Side-chain changes in a minibinder against a DUF1905 domain protein

The target is a DUF1905 domain-containing protein from an Acidobacteriota bacterium. Its site combines a face of strands and loops with a helical region rich in lysine and arginine. Structures and binding effects alike come from assessing computer-generated models, not from measurement.

Target sequence: MPQRLKFAAEIFKIGINPVVDPPADVLDAIFESAGRSKGPIPVRGKLNGAEFIQTLVKYDGRWRLYLNGEMLKASGLTAGDEANVEIEFDPRPREVKMPESLHVAFKNDIEARKAFAELPPAQQKEIFRYINALRTEESIARNVEKILEQLKGIETVTPLAVMRARKKGQA

The starting binder has 82 residues in three helices: MEREELRERVREELQQRQELLNEDPEEYIESPEDVEEFREEILELEERAEELGLNTFLLQNMLDEMMYILDKIEERFREEEE

Predicted starting complex, target first:
Amino acid sequence: MPQRLKFAAEIFKIGINPVVDPPADVLDAIFESAGRSKGPIPVRGKLNGAEFIQTLVKYDGRWRLYLNGEMLKASGLTAGDEANVEIEFDPRPREVKMPESLHVAFKNDIEARKAFAELPPAQQKEIFRYINALRTEESIARNVEKILEQLKGIETVTPLAVMRARKKGQA
Amino acid sequence: MEREELRERVREELQQRQELLNEDPEEYIESPEDVEEFREEILELEERAEELGLNTFLLQNMLDEMMYILDKIEERFREEEE
């Protein structure tokens, strides 16, 4: 039976990213429940009464609970506010199903479907997770189309080279 | 083992930034300087991902999507100034 831990903390920013840092006693209890203190650790709880599912990650030497837009919207909080947090290790598998948008697209594109079927199951799951994380129909449609093209070996436009050139220019 | 832990951290850091951009990003990105700071964080994470061998088409798609959202926010700042 997982035991939820409670703390209050001020929401602050790392750059523009809102976070709270759980106190050491809360972290120790989560690590004990998880059986580890390395790598990202799945957690769940409540942020001012609003339920969340999240992942603790160590960034710049400290463990962070990032507050994404969904969490802030559901709780009504913003940076500078004091957050009342209930938190525990989440032992549940993070299961991922094929998105309906992808299922429909594969019905209309057999070549892409066959290429997808040849991918290792882990890569298939990552495609599902990525598409399921998108929030707007425009974004979903654009990315599903791009993924089907990539599976068929059709060259797609990527800003990665532009992003790398910008990074070098700033050094 | 240690390499895979670092990969998991980088994946999670990118996911966290994407999730911040998913819901009403203008509430969190309030200036052109915020846009630029976000781009720099993403580029640092991309560089770490490349060093760790995480350069997949899905990672590129995630980066493209985040940059697309940031471009749209930046366009709105310019339109408001005109």

Each mutant is made from the running best and compared with it. Mutations are always in the binder, and target residues are marked as such.

The first mutant, E23->D with E37->K, seems not to matter for predicted binding. In the binder's loop, D23 gives up the salt bridge to target R135 but keeps the one to K73 and hydrogen bonds to the backbone of E70. On helix 2, K37 leaves target G15 and only grazes I16. The pair appears tolerated, but is not kept.

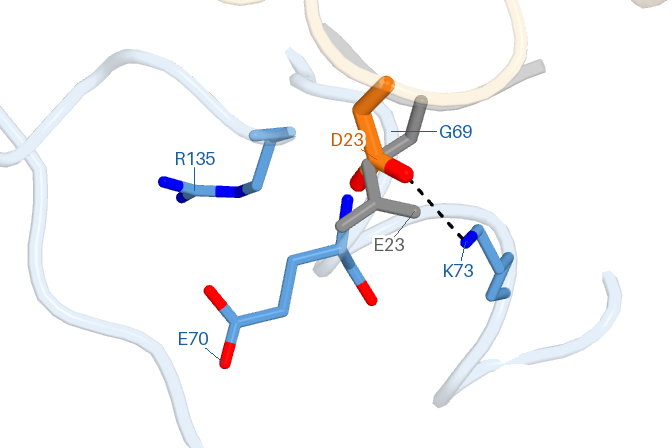
E23->D beside target G69, E70, K73 and R135, with the old side chain gray, the new one orange and target residues blue. These views use one predicted model apiece and draw its polar contacts as dashes; the text counts only contacts that most of the models share.

With M62->Q, on helix 3, computed binding stays put. Both side chains lie against target Y130, so this contact probably needs a chain of about that length more than a nonpolar one. M62 stays.

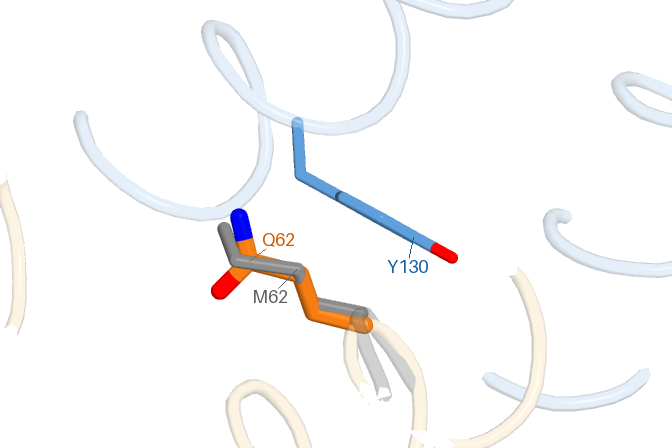
M62->Q with target Y130.

The model says Q16->D greatly weakens the interface. From helix 1, Q16 hydrogen bonds to target Q54 and rests on Y66, whereas D16 touches only N17. The binder's E13 also loses its hold on target Y66. Aspartate is shorter and cannot donate a hydrogen bond, which likely makes it a poor fit for these strands.

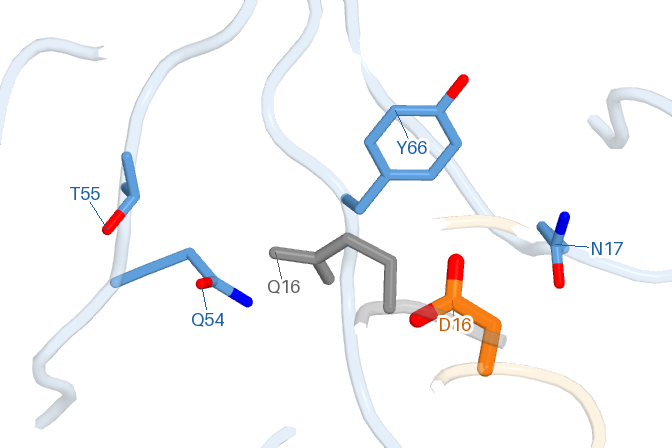
Q16->D with target N17, Q54, T55 and Y66.

Predicted affinity after L20->M stands far below that of the running best. Leucine, late in helix 1, sits against target N17 and P18, while methionine shifts to I16. The binder's Q16 loses its hydrogen bond, and its E23 and D24 both lose salt bridges to target K73. The cost may come from unsettling these neighbors.

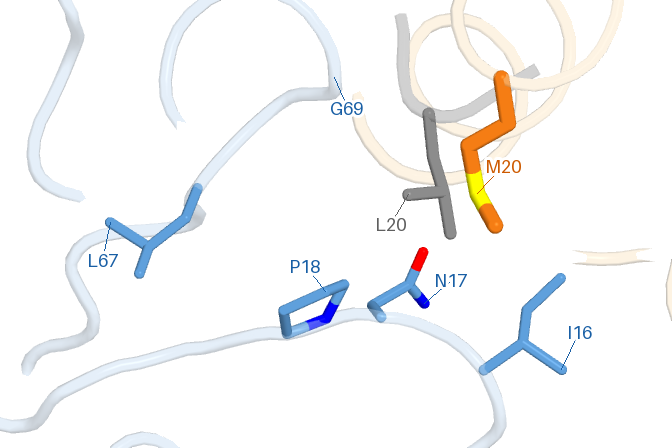
L20->M with target I16, N17, P18, L67 and G69.

E12->W, on helix 1, brings a predicted decline. The tryptophan keeps target T55 and V57 but trades P40 for Y66, and the binder's E13 loses its packing against that tyrosine. A bulky, nonpolar ring seems a poor substitute for the acid here.

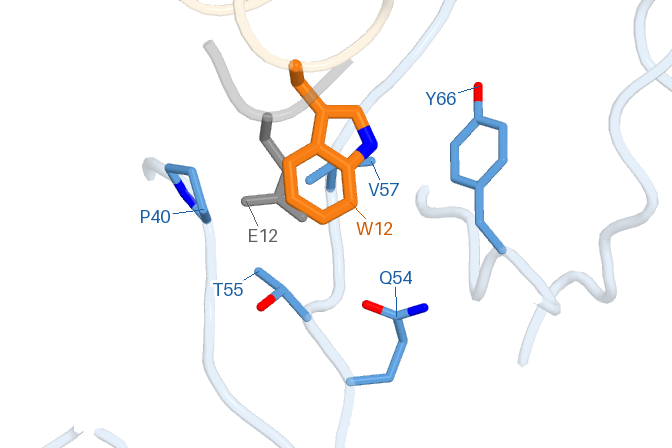
E12->W with target P40, Q54, T55, V57 and Y66.

N22->S leaves an equally good binder in the model. At the end of helix 1, asparagine hydrogen bonds to the backbone of target A133 and leans on R135, while serine hardly reaches either. That bond looks dispensable, though a new salt bridge from binder R11 to target E126 may compensate. The starting design remains the running best.

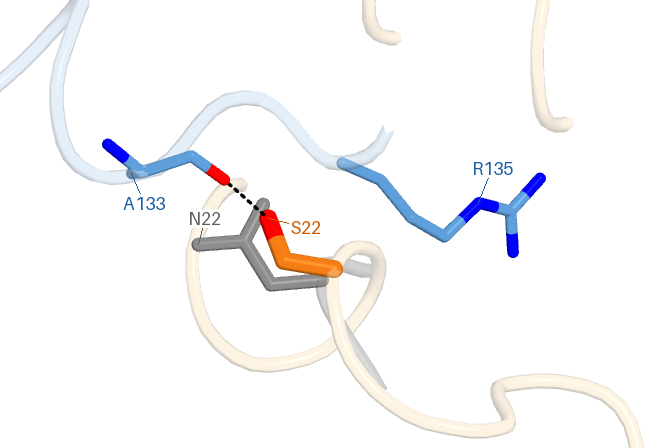
N22->S with target A133 and R135.

Q18->H, also on helix 1, seems to help predicted binding a great deal. Histidine lies against target Y130 just as glutamine does, and its flat ring may suit the tyrosine better. Nearby, binder E19 gains a salt bridge to target R129, and binder Q16 and L20 pick up target V57 and Y66, although the start of the helix loses contacts. This suggests that the helix reseats itself. H18 is carried forward.

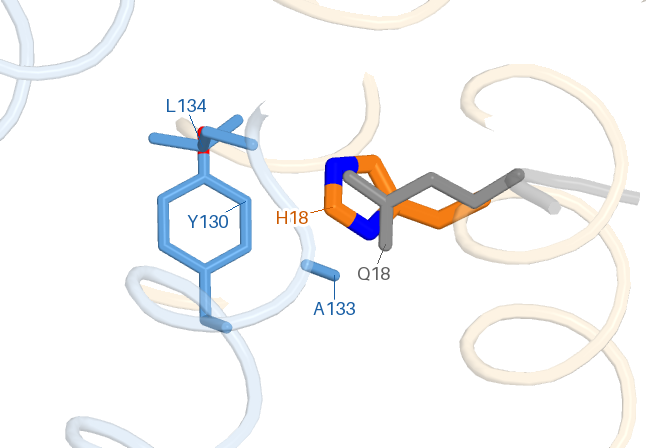
Q18->H with target Y130, A133 and L134.

With E50->W and N61->V together, computed binding goes down. On helix 2, W50 forfeits the salt bridge to target R164 and finds no lasting partner. On helix 3, V61 packs against target Y130, K146 and I147, but the hydrogen bonds that N61 makes with Y130 and Q150 are gone. Either loss of polar pairing could be responsible.

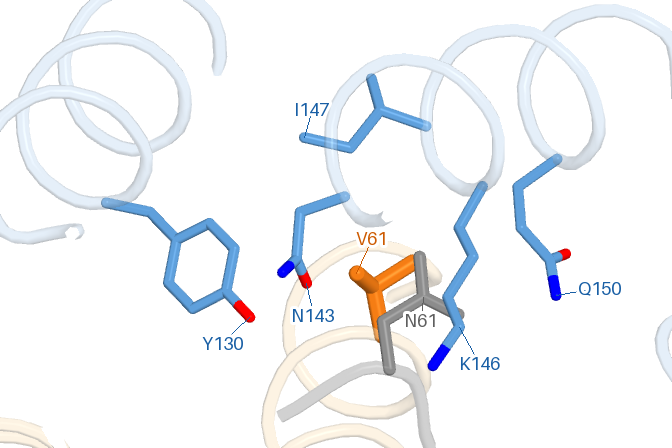
N61->V with target Y130, N143, K146, I147 and Q150.

The model says L20->R with Q60->R strengthens the interface. L20 packs against target N17, Y66 and N68, whereas R20 only skims the stretch around N17 and N68. On helix 3, position 60 is marginal before and after, near target T158. Binder E5 regains target K38 and G39, but the local contacts do not explain the gain, and neither arginine can be credited alone. Both join H18 in the running best.

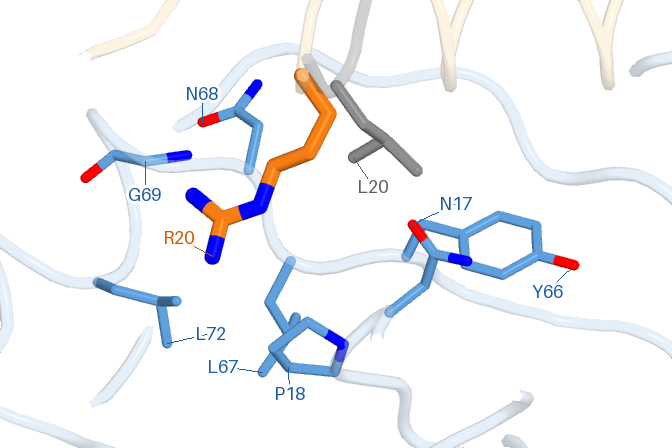
L20->R with target N17, P18, Y66, L67, N68, G69 and L72.

Predicted affinity after I42->L with F57->V stands far below that of the running best. Position 42, on helix 2, has no stable target contact in either form. F57, on helix 3, covers target I147, Q150 and L151, while the smaller valine reaches only Q150. Uncovering that hydrophobic patch is the likelier cause, though L42 could disturb the binder's own packing.

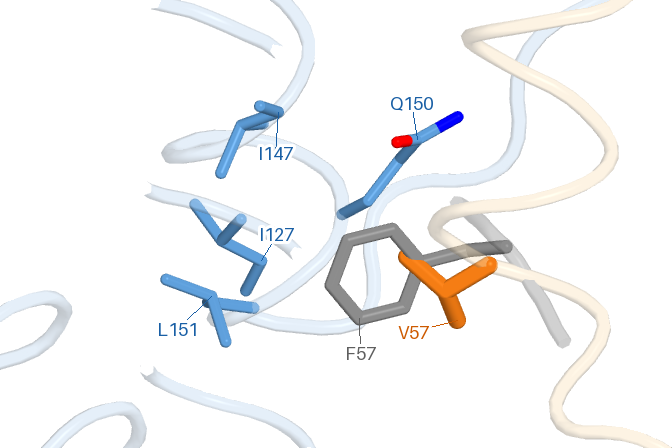
F57->V with target I127, I147, Q150 and L151.

E12->V brings a steep predicted decline. Valine still touches target P40, T55 and V57, but cannot make the salt bridge that E12 forms with target R129 in the running best. Binder Q15 and E19 lose their bonds to that arginine too. Taken with the tryptophan result, this suggests that packing alone is not enough at position 12.

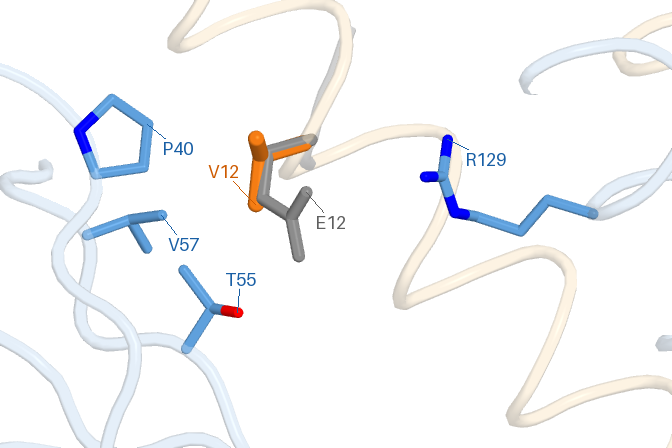
E12->V with target P40, T55, V57 and R129.

E13->L with D71->M leaves the binder about as good in the model. On helix 1, L13 keeps target V57 and Y59 but loses Y66 and its hydrogen bond. On helix 3, M71 drops the salt bridge to target R166. Binder R17 moves onto target Y66, which may offset the losses. Neither mutation is kept.

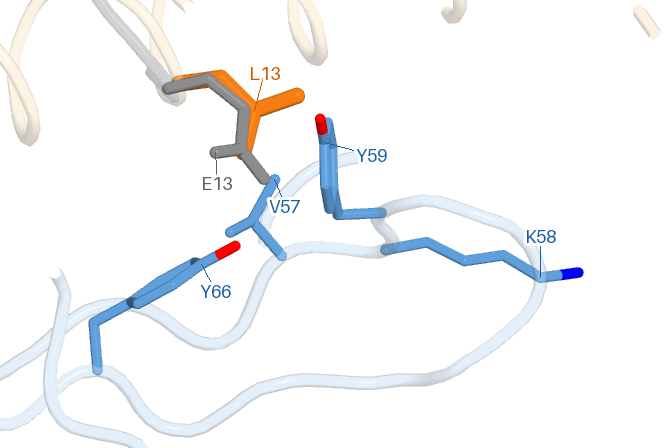
E13->L with target V57, K58, Y59 and Y66.

R9->E with E65->D seems to hurt predicted binding. On helix 1, E9 escapes the like-charge pairing of R9 with target K58 and hydrogen bonds to the backbone of target G39, but binder E5 loses its own bond there. On helix 3, D65 keeps target R142 and N143 while trading L134 for Y130. Displacing E5 or shortening E65 could each explain the drop.

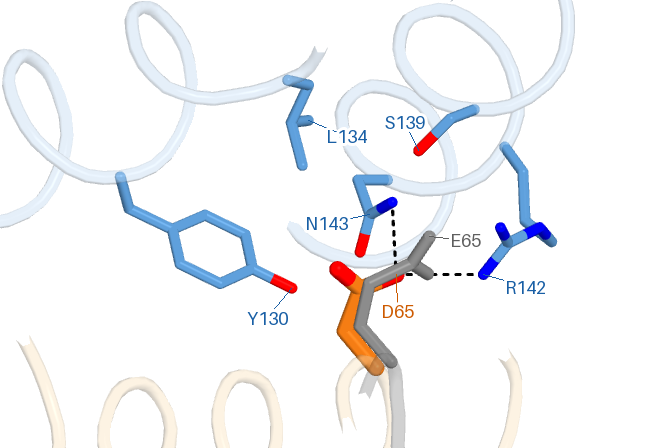
E65->D with target Y130, L134, S139, R142 and N143.

With Q15->D, on helix 1, computed binding stays put. A hydrogen bond to target R129 becomes a salt bridge. Binder E12 and E19 already pair with that arginine, so a third acid may have little to add. Q15 stays.

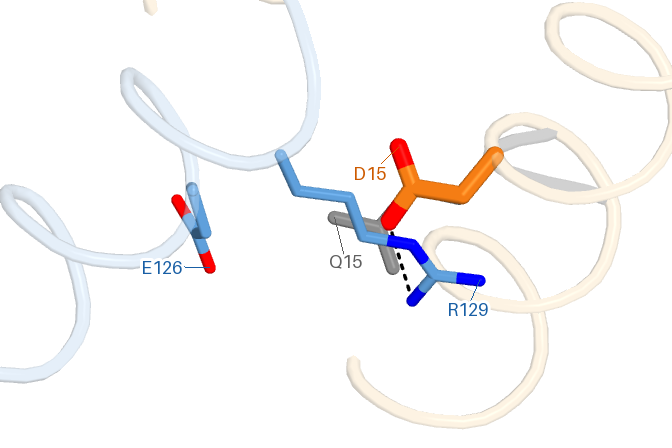
Q15->D with target E126 and R129.

The model says N22->D weakens the interface severely. N22 now rests on target A133 and L134, while D22 moves to R135 without forming a salt bridge, and binder R11 loses its bridge to target E126. Since serine is tolerated in the starting design, the trouble is probably the charge, perhaps because of the binder's adjacent E23 and D24.

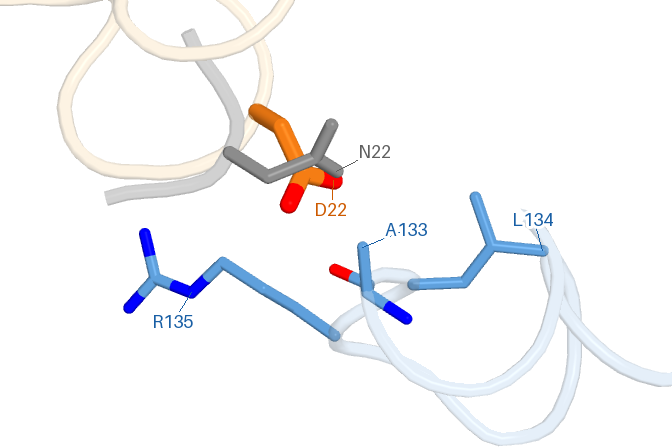
N22->D with target A133, L134 and R135.

Predicted affinity after E40->D stands level with that of the running best. Both acids reach from helix 2 to form a salt bridge with target K167, whose flexibility probably absorbs the difference in length. E40 stays.

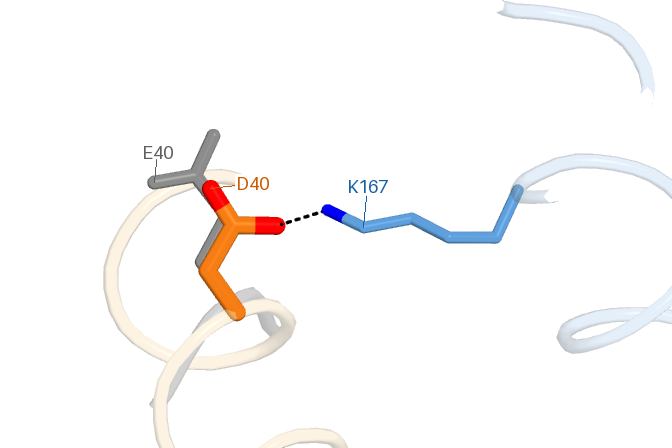
E40->D with target K167.

E12->V with Y28->F brings a predicted decline. In the loop, F28 sits on target I16 just as tyrosine does. V12 again lacks the salt bridge to target R129, and here it slides from P40 and T55 toward Y59, while binder E5 lets go of target K38 and G39. Valine is the likelier culprit, given its result alone.

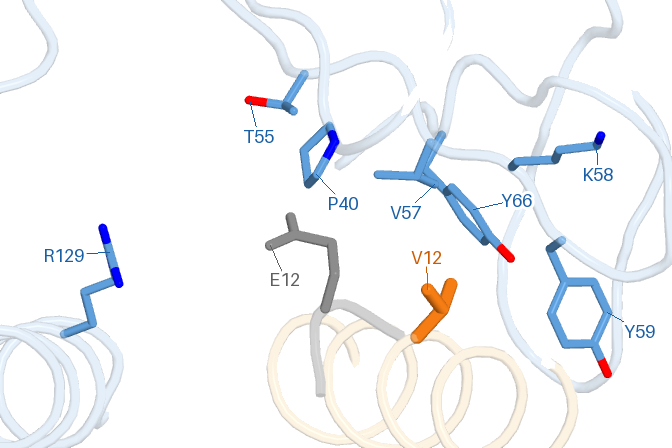
E12->V with target P40, T55, V57, K58, Y59, Y66 and R129.

The best design overall carries Q18->H, L20->R and Q60->R. It is predicted to bind far better than the start, with a confidently modelled interface: MEREELRERVREELQQRHERLNEDPEEYIESPEDVEEFREEILELEERAEELGLNTFLLRNMLDEMMYILDKIEERFREEEE

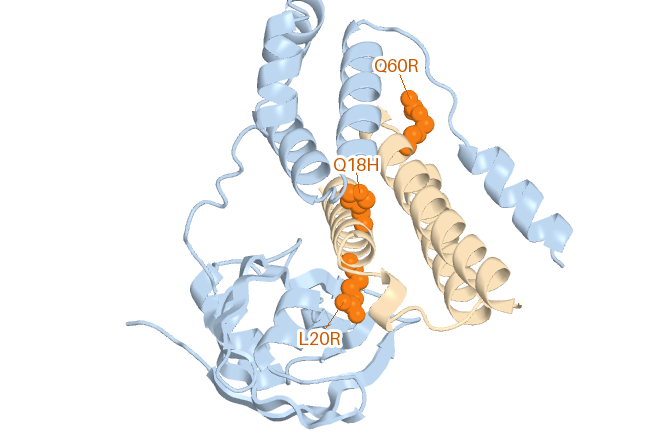
The final complex, with the target pale blue, the binder pale orange and the side chains that differ from the start as orange spheres.

The predictions favor a binder whose first helix spans the target's strands and its helical region. That helix wants histidine at 18 against target Y130, glutamate at 12 within reach of target R129, and glutamine at 16 to hydrogen bond with the strand around target Q54 and T55. Position 22 does best with a neutral polar residue. Arginines at 20 and 60 are favored as a pair, though neither makes firm contact.

On helix 3, the predictions favor keeping a large hydrophobic residue at 57 over target I147 and L151, asparagine at 61 by target Y130 and Q150, and glutamate at 65 by target R142 and N143, although the evidence for each comes from a double mutant. There is room for conservative changes at 15, 40 and 62. The substitutions they argue against are hydrophobic residues at 12, methionine at 20, and aspartate at 16 or 22, so even this basic site does not reward an extra acid wherever one is placed.